Mutations in an antibody Fv against an anaerobic benzoate catabolism transcriptional regulator

The binder covers a surface of helices and adjoining loops, where hydrophobic side chains lie among charged ones, on an anaerobic benzoate catabolism transcriptional regulator from Coriobacteriia. The binder is an antibody Fv, and numbering is sequential along each chain shown. All structures are predicted, and effects on binding are computed from their interfaces rather than measured.

Target, possibly one domain of the protein: MDESRFRNTRIELGSTIKRLRVAQGLSQRKLALMIGMDYSYICNIENGRANASIDALLKIADGLGVRLRDLIP

Starting design: VH: EVQLVQSGAEVKKPGSSVKVSCKASGGTFSSARISWVRQAPGQGLEWMGVIIVLVDFANYAQKFQGRVTITADESTSTAYMELSSLRSEDTAVYYCARPSPSYSRTALAYWGQGTLVTVSS VL: NFMLTQPHSVSESPGKTVTISCTRSSGSIDTGGLQWYQQRPGSAPTTVIYEDSKRPSGVPDRFSGSIDSSSNSASLTISGLKTEDEADYYCQSGDIDTGSLVFGGGTKLTVL

The two are predicted to dock like this:
């Protein structure tokens, strides 16, 4: 499967996560601690470099105080 | 079961500060988000801010930025809201509230009993 | 920021059905979750609907919530009205762009 076709969606998703996190004044490290997720994984998700699992996205939504659908482009 | 018990009613003069406490029991305090919501007499609910206890991070409504400070003490499982430069329009019942882990972070499932703060000359 | 607008008051007879509206001024009603709270006089609010249409444990199924994207609004519907349903009702959503919560102005429900 050609992963490059999904790259734009991952970038858009990561950009939304970053925007919401920054809007709340949360660092990547604080978010990682809050949800029990590896700091580098959050960084990779925000930059569109990771294929985030649905459970990872649920944890991120929970930490940001939003719904999963609020993250999905 | 989560319970939130707040400090008693206070009467304050204009220009002073008030600090309301919210002691949590049941559930895990270190993972809590504690919001503060006020209600002026005969009026609606107004969100003031939240503390995310685990990371000691507070976010405030624009209206209260600069006058409100929300803190938490993990050793006593207690959150605090301090509002400074009080005016008569700050007379209200102040609630602490938090979500349930089972619901959503935006749904305030547990509420304290409320603390009446009266600001009068 | 956005506002959530509710009617100031509604009234209806026991056994009947009432609907309380909540209209969002800007941005989509589909965003940030939509909650409903019941507040009886002298008491703290309690949640009756969360995430648009879900009921907490212990809330009777005669309370229902819905979203209407075309009118950018939400509705709380209470069927089989009882006198103990007389209370103030507030809608609430999250402002995902600031991390804050937004409450509607509240609706006084009278059961006559």

In the starting design, CDR-H2 lies over the target from Gln24 to Met34. Heavy-chain Arg33 and Arg105 reach target Gly63 and Asp62, respectively, while the light-chain loops meet target Arg19, Leu20, Val66, Arg67 and Asp70.

Trial 1 introduces light-chain Gly33Tyr in CDR-L1 and Gly94Leu in CDR-L3. Gly33 only grazes target Arg67, and Gly94 has no lasting contact with the target. Predicted binding is improved, and both mutations are kept. Tyr33 rests against Arg67, Leu94 brushes target Leu64, Gly65 and Val66, and the backbone of light-chain Gly32 gains a hydrogen bond to Arg67. Some packing is lost elsewhere, but heavy-chain Thr106 now meets Gly65. An aromatic ring against arginine is a plausible source of the gain, although neither mutation is tested alone.

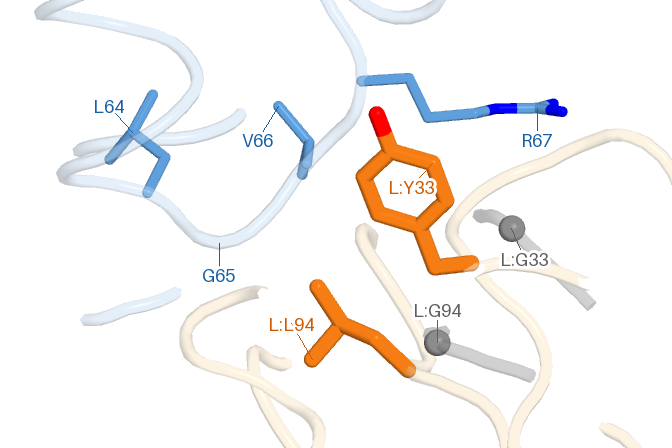
Light-chain Gly33Tyr and Gly94Leu beside target Leu64 to Arg67, with old side chains in gray, new ones in orange and target residues in blue. These views use one predicted model apiece and draw its polar contacts as dashes; only those that persist from model to model count as bonds in the text.

Trial 2 pairs heavy-chain Val55Ala in CDR-H2 with light-chain Tyr33Asp. Val55 sits against target Lys30, Leu33 and Met34, and Tyr33 against target Arg67. Predicted affinity is much lower than for the best design so far, and the pair is dropped. The complex cannot be modelled reliably, so the new contacts are unknown. Both mutations remove packing surface, which may matter more than any attraction between the aspartate and Arg67.

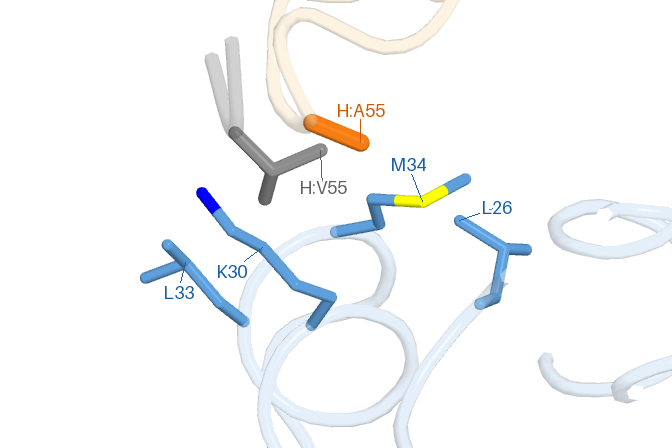
Heavy-chain Val55Ala with target Leu26, Lys30, Leu33 and Met34.

In trial 3, the light chain receives Asp30Trp in CDR-L1 and Asp52Arg in CDR-L2. Both aspartates engage target Arg67, Asp30 by a backbone hydrogen bond and Asp52 by a salt bridge. The pair is predicted to destabilize the complex severely and is not kept. No dependable structure emerges, but an arginine at position 52 would probably repel Arg67, and the bulky tryptophan may add to the cost.

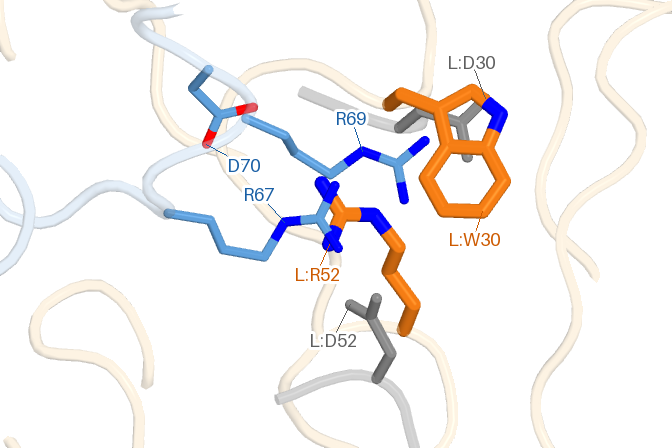
Light-chain Asp30Trp and Asp52Arg with target Arg67, Arg69 and Asp70.

Trial 4 changes adjacent light-chain residues with Asp30Tyr and Thr31Trp. Asp30 bonds through its backbone to target Arg67, while Thr31 just reaches target Asp70. Predicted binding is greatly reduced, and the variant is set aside. Its position on the target is uncertain. Two large rings may crowd a loop whose backbone approaches the target closely.

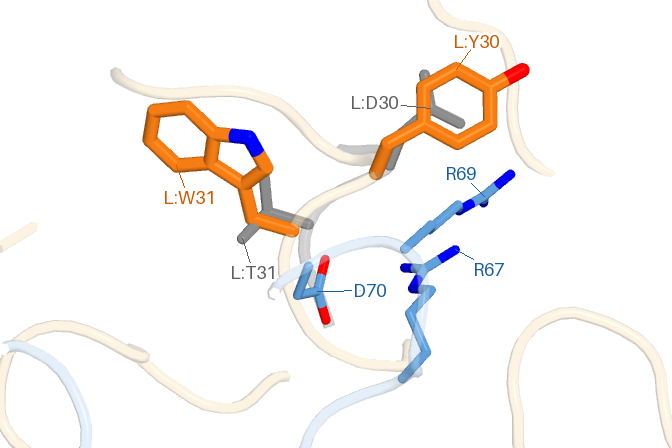
Light-chain Asp30Tyr and Thr31Trp with target Arg67, Arg69 and Asp70.

Trial 5 combines heavy-chain Phe57Leu in CDR-H2 with light-chain Leu94Val. Phe57 covers target Gln24, Gly25 and Leu26, and Leu94 lightly touches target Leu64 to Val66. Predicted affinity is much higher, making this the best design so far. Leu57 stays against Gly25 and Leu26, and Val94 grazes Gly65. Heavy-chain Asn59 gains a hydrogen bond to the Gln24 backbone, and the backbone of light-chain Asp30 gains one to target Arg69. Smaller hydrophobic side chains may let neighboring residues settle closer, though the two contributions cannot be separated.

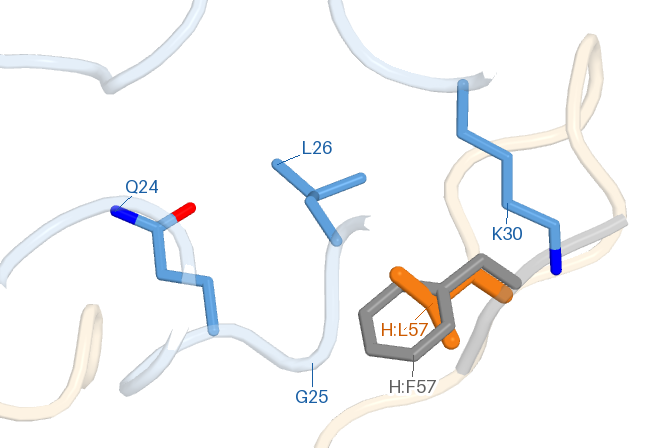
Heavy-chain Phe57Leu with target Gln24, Gly25, Leu26 and Lys30.

Trial 6 tests light-chain Gly32Thr and Asp97Ser. The Gly32 backbone hydrogen-bonds to target Arg67 and Asp70, and Asp97 in CDR-L3 forms a salt bridge with target Arg19. The change is expected to hurt binding greatly and is discarded. Thr32 keeps only the bond to Arg67, Ser97 merely brushes target Ala23, and light-chain Asp30 loses a salt bridge to target Arg69. Serine cannot replace the charge, and a branched threonine may disturb a loop shape that glycine allows.

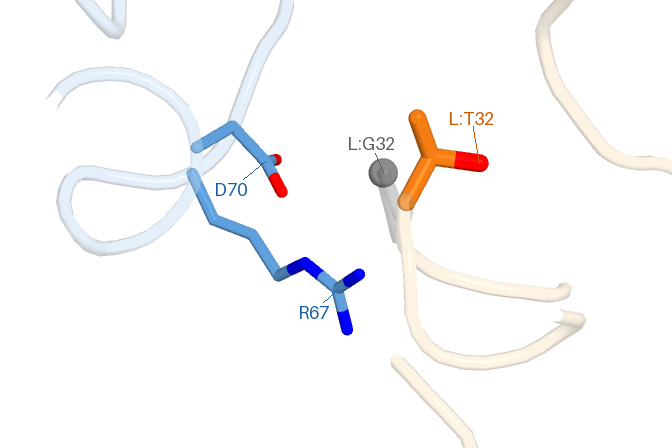
Light-chain Gly32Thr with target Arg67 and Asp70.

Light-chain Asp52Trp and Ile96Lys make up trial 7. Asp52 pairs with target Arg67, while Ile96 in CDR-L3 nestles against target Leu20, Val66 and Asp70. Predicted binding is sharply reduced, so neither mutation is retained. The model gives no trustworthy contacts. Likely costs are the removal of an acidic partner for Arg67 and the placement of a charge against two hydrophobic side chains.

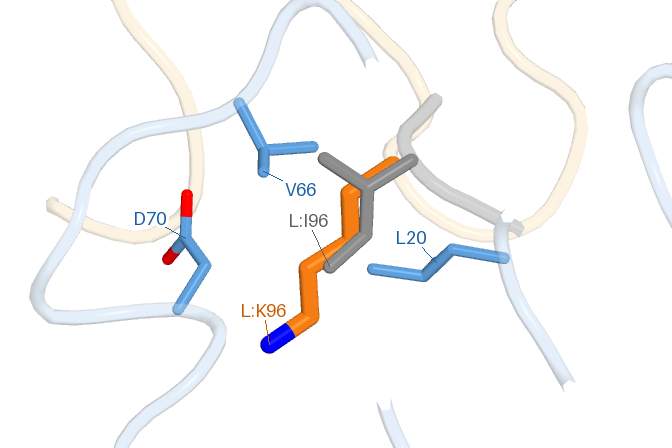
Light-chain Ile96Lys with target Leu20, Val66 and Asp70.

Trial 8 enlarges two heavy-chain CDR-H2 residues with Leu54Tyr and Val55Ile. In the best design so far, Leu54 contacts target Leu33, and Val55 contacts target Lys30 and Met34. The pair is predicted to impair binding greatly and is dropped. Tyr54 covers Leu33 and Met34 and hydrogen-bonds to the Met34 backbone, while Ile55 meets Lys30 and Leu33. However, heavy-chain Arg33 loses its bond to the target Gly63 backbone, and heavy-chain Arg105 loses its packing against target Asp62. The added bulk may gain local contacts by displacing the other heavy-chain loops.

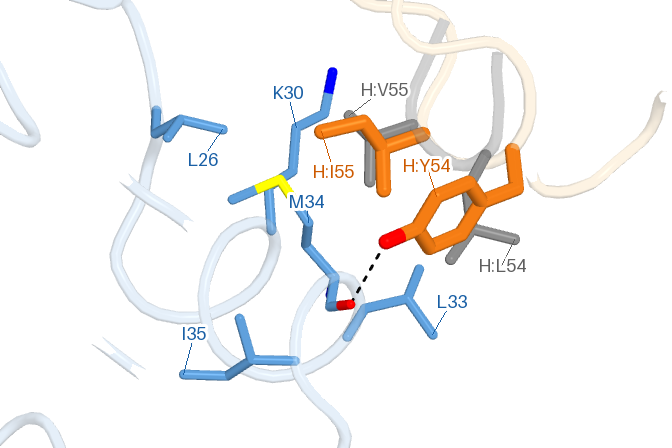
Heavy-chain Leu54Tyr and Val55Ile with target Leu26, Lys30, Leu33, Met34 and Ile35.

Trial 9 places two acids in the heavy chain, Leu57Asp and Arg105Glu. Leu57 lies on target Gly25 and Leu26, and Arg105 in CDR-H3 forms a salt bridge with target Asp62. Predicted affinity is lower, and the mutations are not kept. Asp57 packs only against Leu26, and Glu105 puts a negative charge near Asp62. Repulsion and diminished hydrophobic contact probably both contribute.

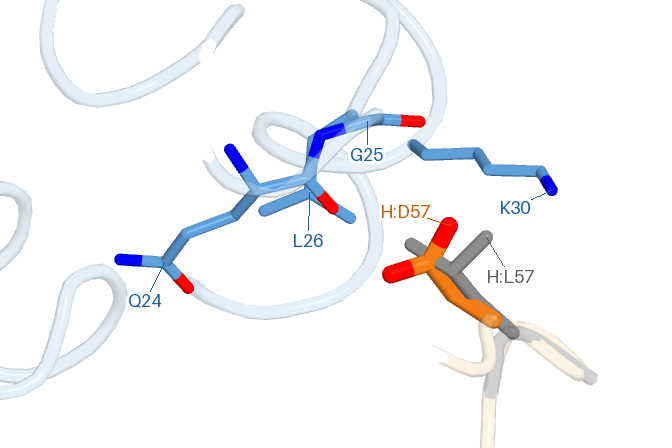
Heavy-chain Leu57Asp with target Gln24, Gly25, Leu26 and Lys30.

In trial 10, heavy-chain Val55Gln accompanies light-chain Thr98Asn. Val55 rests on target Lys30 and Met34, whereas Thr98 in CDR-L3 skims target Ala23 and Gln24. The pair is predicted to destabilize the complex strongly and is set aside. No clear binding arrangement is found. A longer, polar glutamine may fit poorly against the nonpolar surface that valine covers, although the asparagine could also contribute.

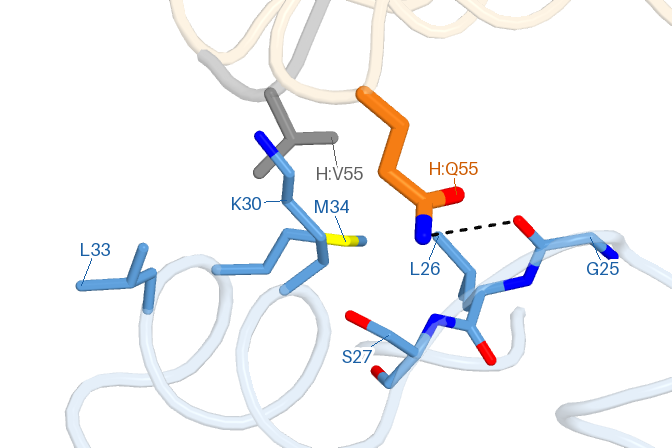
Heavy-chain Val55Gln with target residues including Leu26, Lys30, Leu33 and Met34.

Trial 11 joins heavy-chain Arg105Lys to light-chain Asp30Tyr. Arg105 pairs with target Asp62, while Asp30 makes backbone hydrogen bonds to target Arg67 and Arg69 and a salt bridge to the latter. Predicted binding is essentially unchanged, and the best design so far stands. Lys105 preserves the salt bridge to Asp62. Tyr30 keeps the bond to Arg67 and lies against Arg69, suggesting that the acid is dispensable here. This tolerance points to Thr31Trp, or the two rings together, as the likelier problem in trial 4.

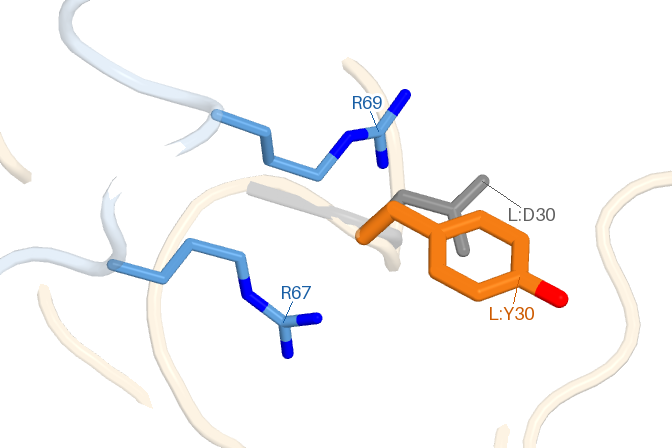
Light-chain Asp30Tyr with target Arg67 and Arg69.

Trial 12 tests heavy-chain Arg105Tyr with light-chain Val94Thr. The arginine forms the salt bridge to target Asp62, and the valine makes faint contact with target Gly65. Predicted affinity stays about level, and neither mutation is adopted. Tyr105 hydrogen-bonds to target Gln24 and the target Leu64 backbone and lies against Leu64 and Gly65, while Thr94 has no persistent contact. The tyrosine's contacts appear to compensate for the lost charge pair.

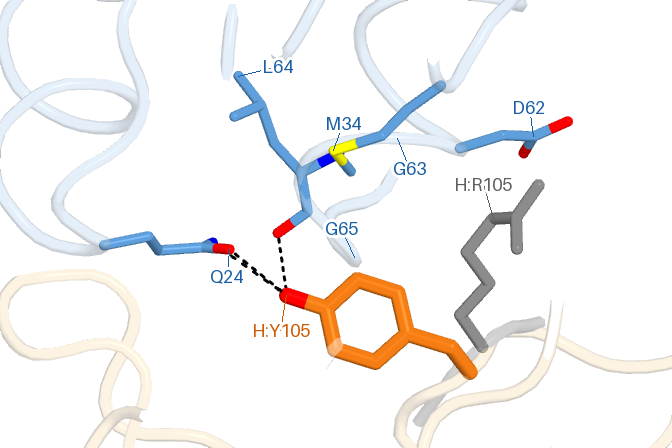
Heavy-chain Arg105Tyr with target Gln24, Met34 and Asp62 to Gly65.

Trial 13 combines light-chain Gly32His and Val94Thr. Gly32 holds target Arg67 and Asp70 through its backbone, and Val94 grazes target Gly65. Predicted binding is greatly reduced, and the variant is dropped. His32 bonds to the Gly65 backbone and contacts target Val66 and Arg67, but the glycine's hydrogen bonds disappear, as do the polar links from light-chain Asp30 to target Arg69. Because Val94Thr is tolerated in trial 12, the histidine is the likelier cause, perhaps by shifting CDR-L1.

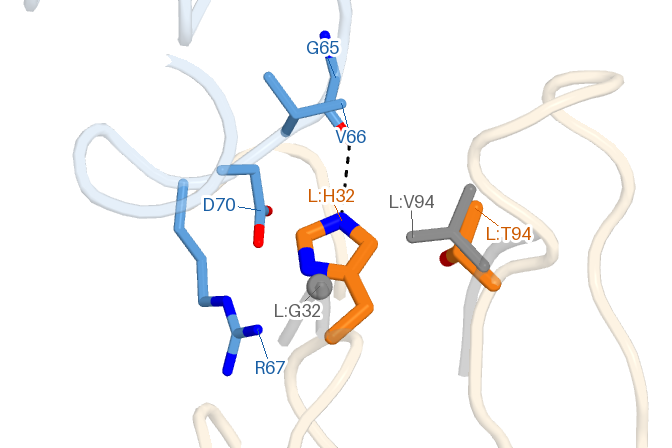
Light-chain Gly32His and Val94Thr with target Gly65, Val66, Arg67 and Asp70.

Heavy-chain Val55Gln and Asn59Leu form trial 14. Val55 contacts target Lys30 and Met34, and Asn59 hydrogen-bonds to the target Gln24 backbone. The pair is expected to hurt binding severely and is not retained. The modelled complex is too uncertain to interpret, but a leucine side chain cannot make the asparagine's bond. Both variants carrying Gln55 fare poorly, which casts suspicion on it without isolating it.

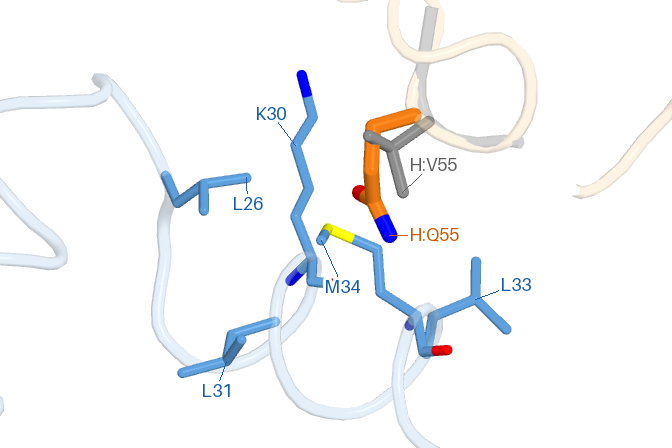
Heavy-chain Val55Gln, overlaid on the earlier design's pose, with target Leu26, Lys30, Leu31, Leu33 and Met34.

Trial 15 makes light-chain Asp30Tyr and Gly32Lys, at positions whose backbones together bond to target Arg67, Arg69 and Asp70. Predicted affinity is far lower, and the pair is discarded. Tyr30 scarcely reaches Arg69, and Lys32 lies against Arg67 without the backbone bonds. Light-chain Asp52 also loses its salt bridge to Arg67. Given the tolerance of Tyr30 in trial 11, the lysine is probably responsible, bringing bulk and positive charge next to an arginine.

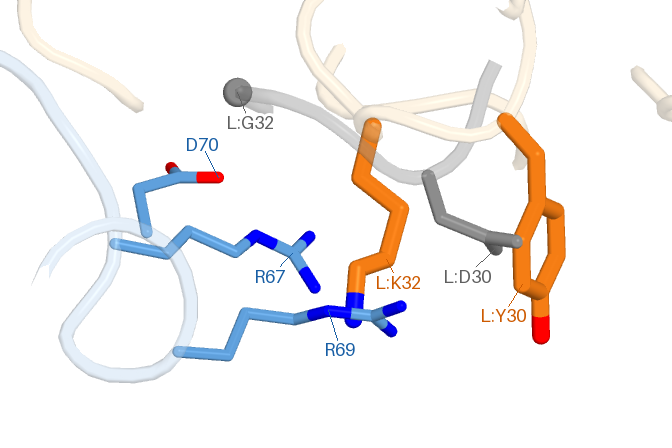
Light-chain Asp30Tyr and Gly32Lys with target Arg67, Arg69 and Asp70.

Trial 16 pairs heavy-chain Leu57Val with light-chain Asp52Glu. Leu57 covers target Gly25 and Leu26, and Asp52 forms a salt bridge with target Arg67. The pair is predicted to improve binding and is carried forward. Val57 keeps its predecessor's contacts and adds target Lys30, while Glu52 maintains the salt bridge. Heavy-chain Ile52 now reaches Leu26 and light-chain Tyr33 reaches target Val66, although light-chain Asp30 loses its bond to Arg67 and its salt bridge to target Arg69. Closer packing may outweigh those losses, but neither mutation can be credited alone.

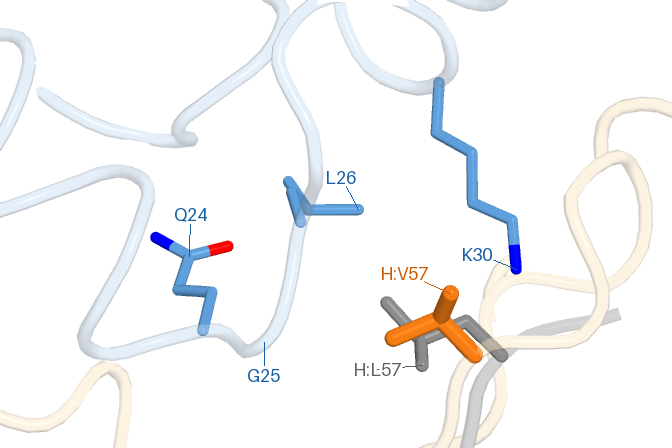
Heavy-chain Leu57Val with target Gln24, Gly25, Leu26 and Lys30.

Trial 17 introduces light-chain Asp30Gly and Gly99Ala. Asp30 bonds through its backbone to target Arg69, and Gly99 in CDR-L3 brushes target Gln24. Predicted binding is about unchanged, so the best design so far remains. Gly30 keeps the backbone bond, which needs no side chain, and Ala99 rests against target Ala23 and Gln24. The contacts do not explain why this added packing brings no gain.

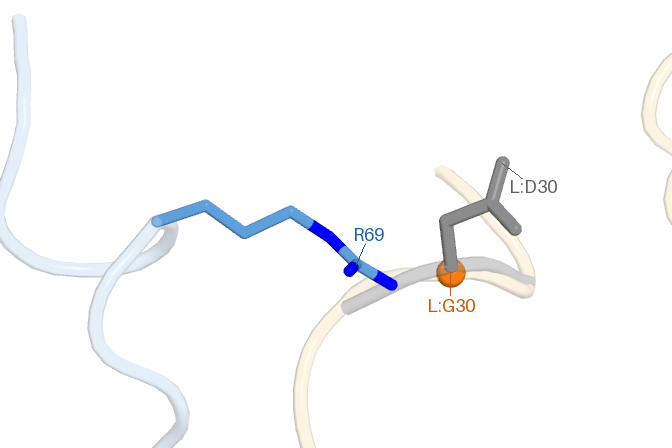
Light-chain Asp30Gly with target Arg69.

The best design overall comes from trial 16. It differs from the start by heavy-chain Phe57Val and light-chain Gly33Tyr, Asp52Glu and Gly94Val. Its predicted affinity is much higher than that of the start, and its interface is modelled with confidence.

Final design: VH: EVQLVQSGAEVKKPGSSVKVSCKASGGTFSSARISWVRQAPGQGLEWMGVIIVLVDVANYAQKFQGRVTITADESTSTAYMELSSLRSEDTAVYYCARPSPSYSRTALAYWGQGTLVTVSS VL: NFMLTQPHSVSESPGKTVTISCTRSSGSIDTGYLQWYQQRPGSAPTTVIYEESKRPSGVPDRFSGSIDSSSNSASLTISGLKTEDEADYYCQSVDIDTGSLVFGGGTKLTVL

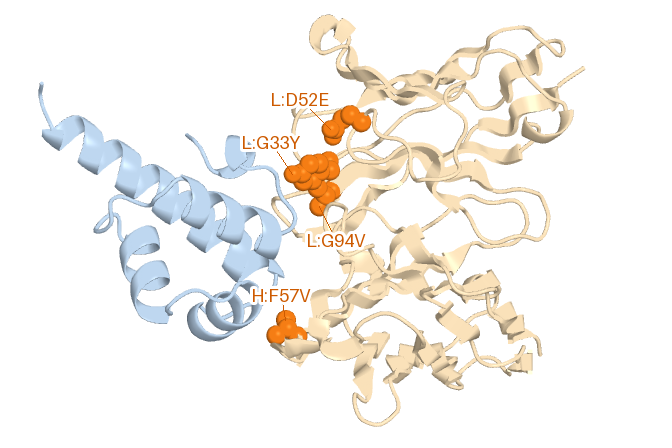
The final complex, with the target in pale blue, the binder in pale orange and side chains that differ from the start as orange spheres.

On the heavy chain, the predictions favor compact hydrophobic side chains over target Leu26, Lys30, Leu33 and Met34, supplied by Ile52, Leu54, Val55 and Val57. Heavy-chain Arg33 holds the target Gly63 backbone. Heavy-chain position 105 accepts either a positive charge for target Asp62 or a tyrosine that finds other partners.

On the light chain, they favor Gly32 for backbone bonds to target Arg67 and Asp70, with Tyr33 and an acid at position 52 also engaging Arg67. Light-chain Ile96 provides hydrophobic cover for target Leu20 and Val66, and light-chain Asp97 pairs with target Arg19. Light-chain position 30 is permissive, and position 94 accepts valine or threonine.

Since every trial changes two residues, these preferences are inferences. The predictions weigh against replacing light-chain Gly32, removing the acids that face the target's arginines, or putting a charge at light-chain position 96. They also disfavor an acid beside target Asp62, added bulk at heavy-chain positions 54 and 55, and polar or very small side chains where CDR-H2 covers the hydrophobic patch.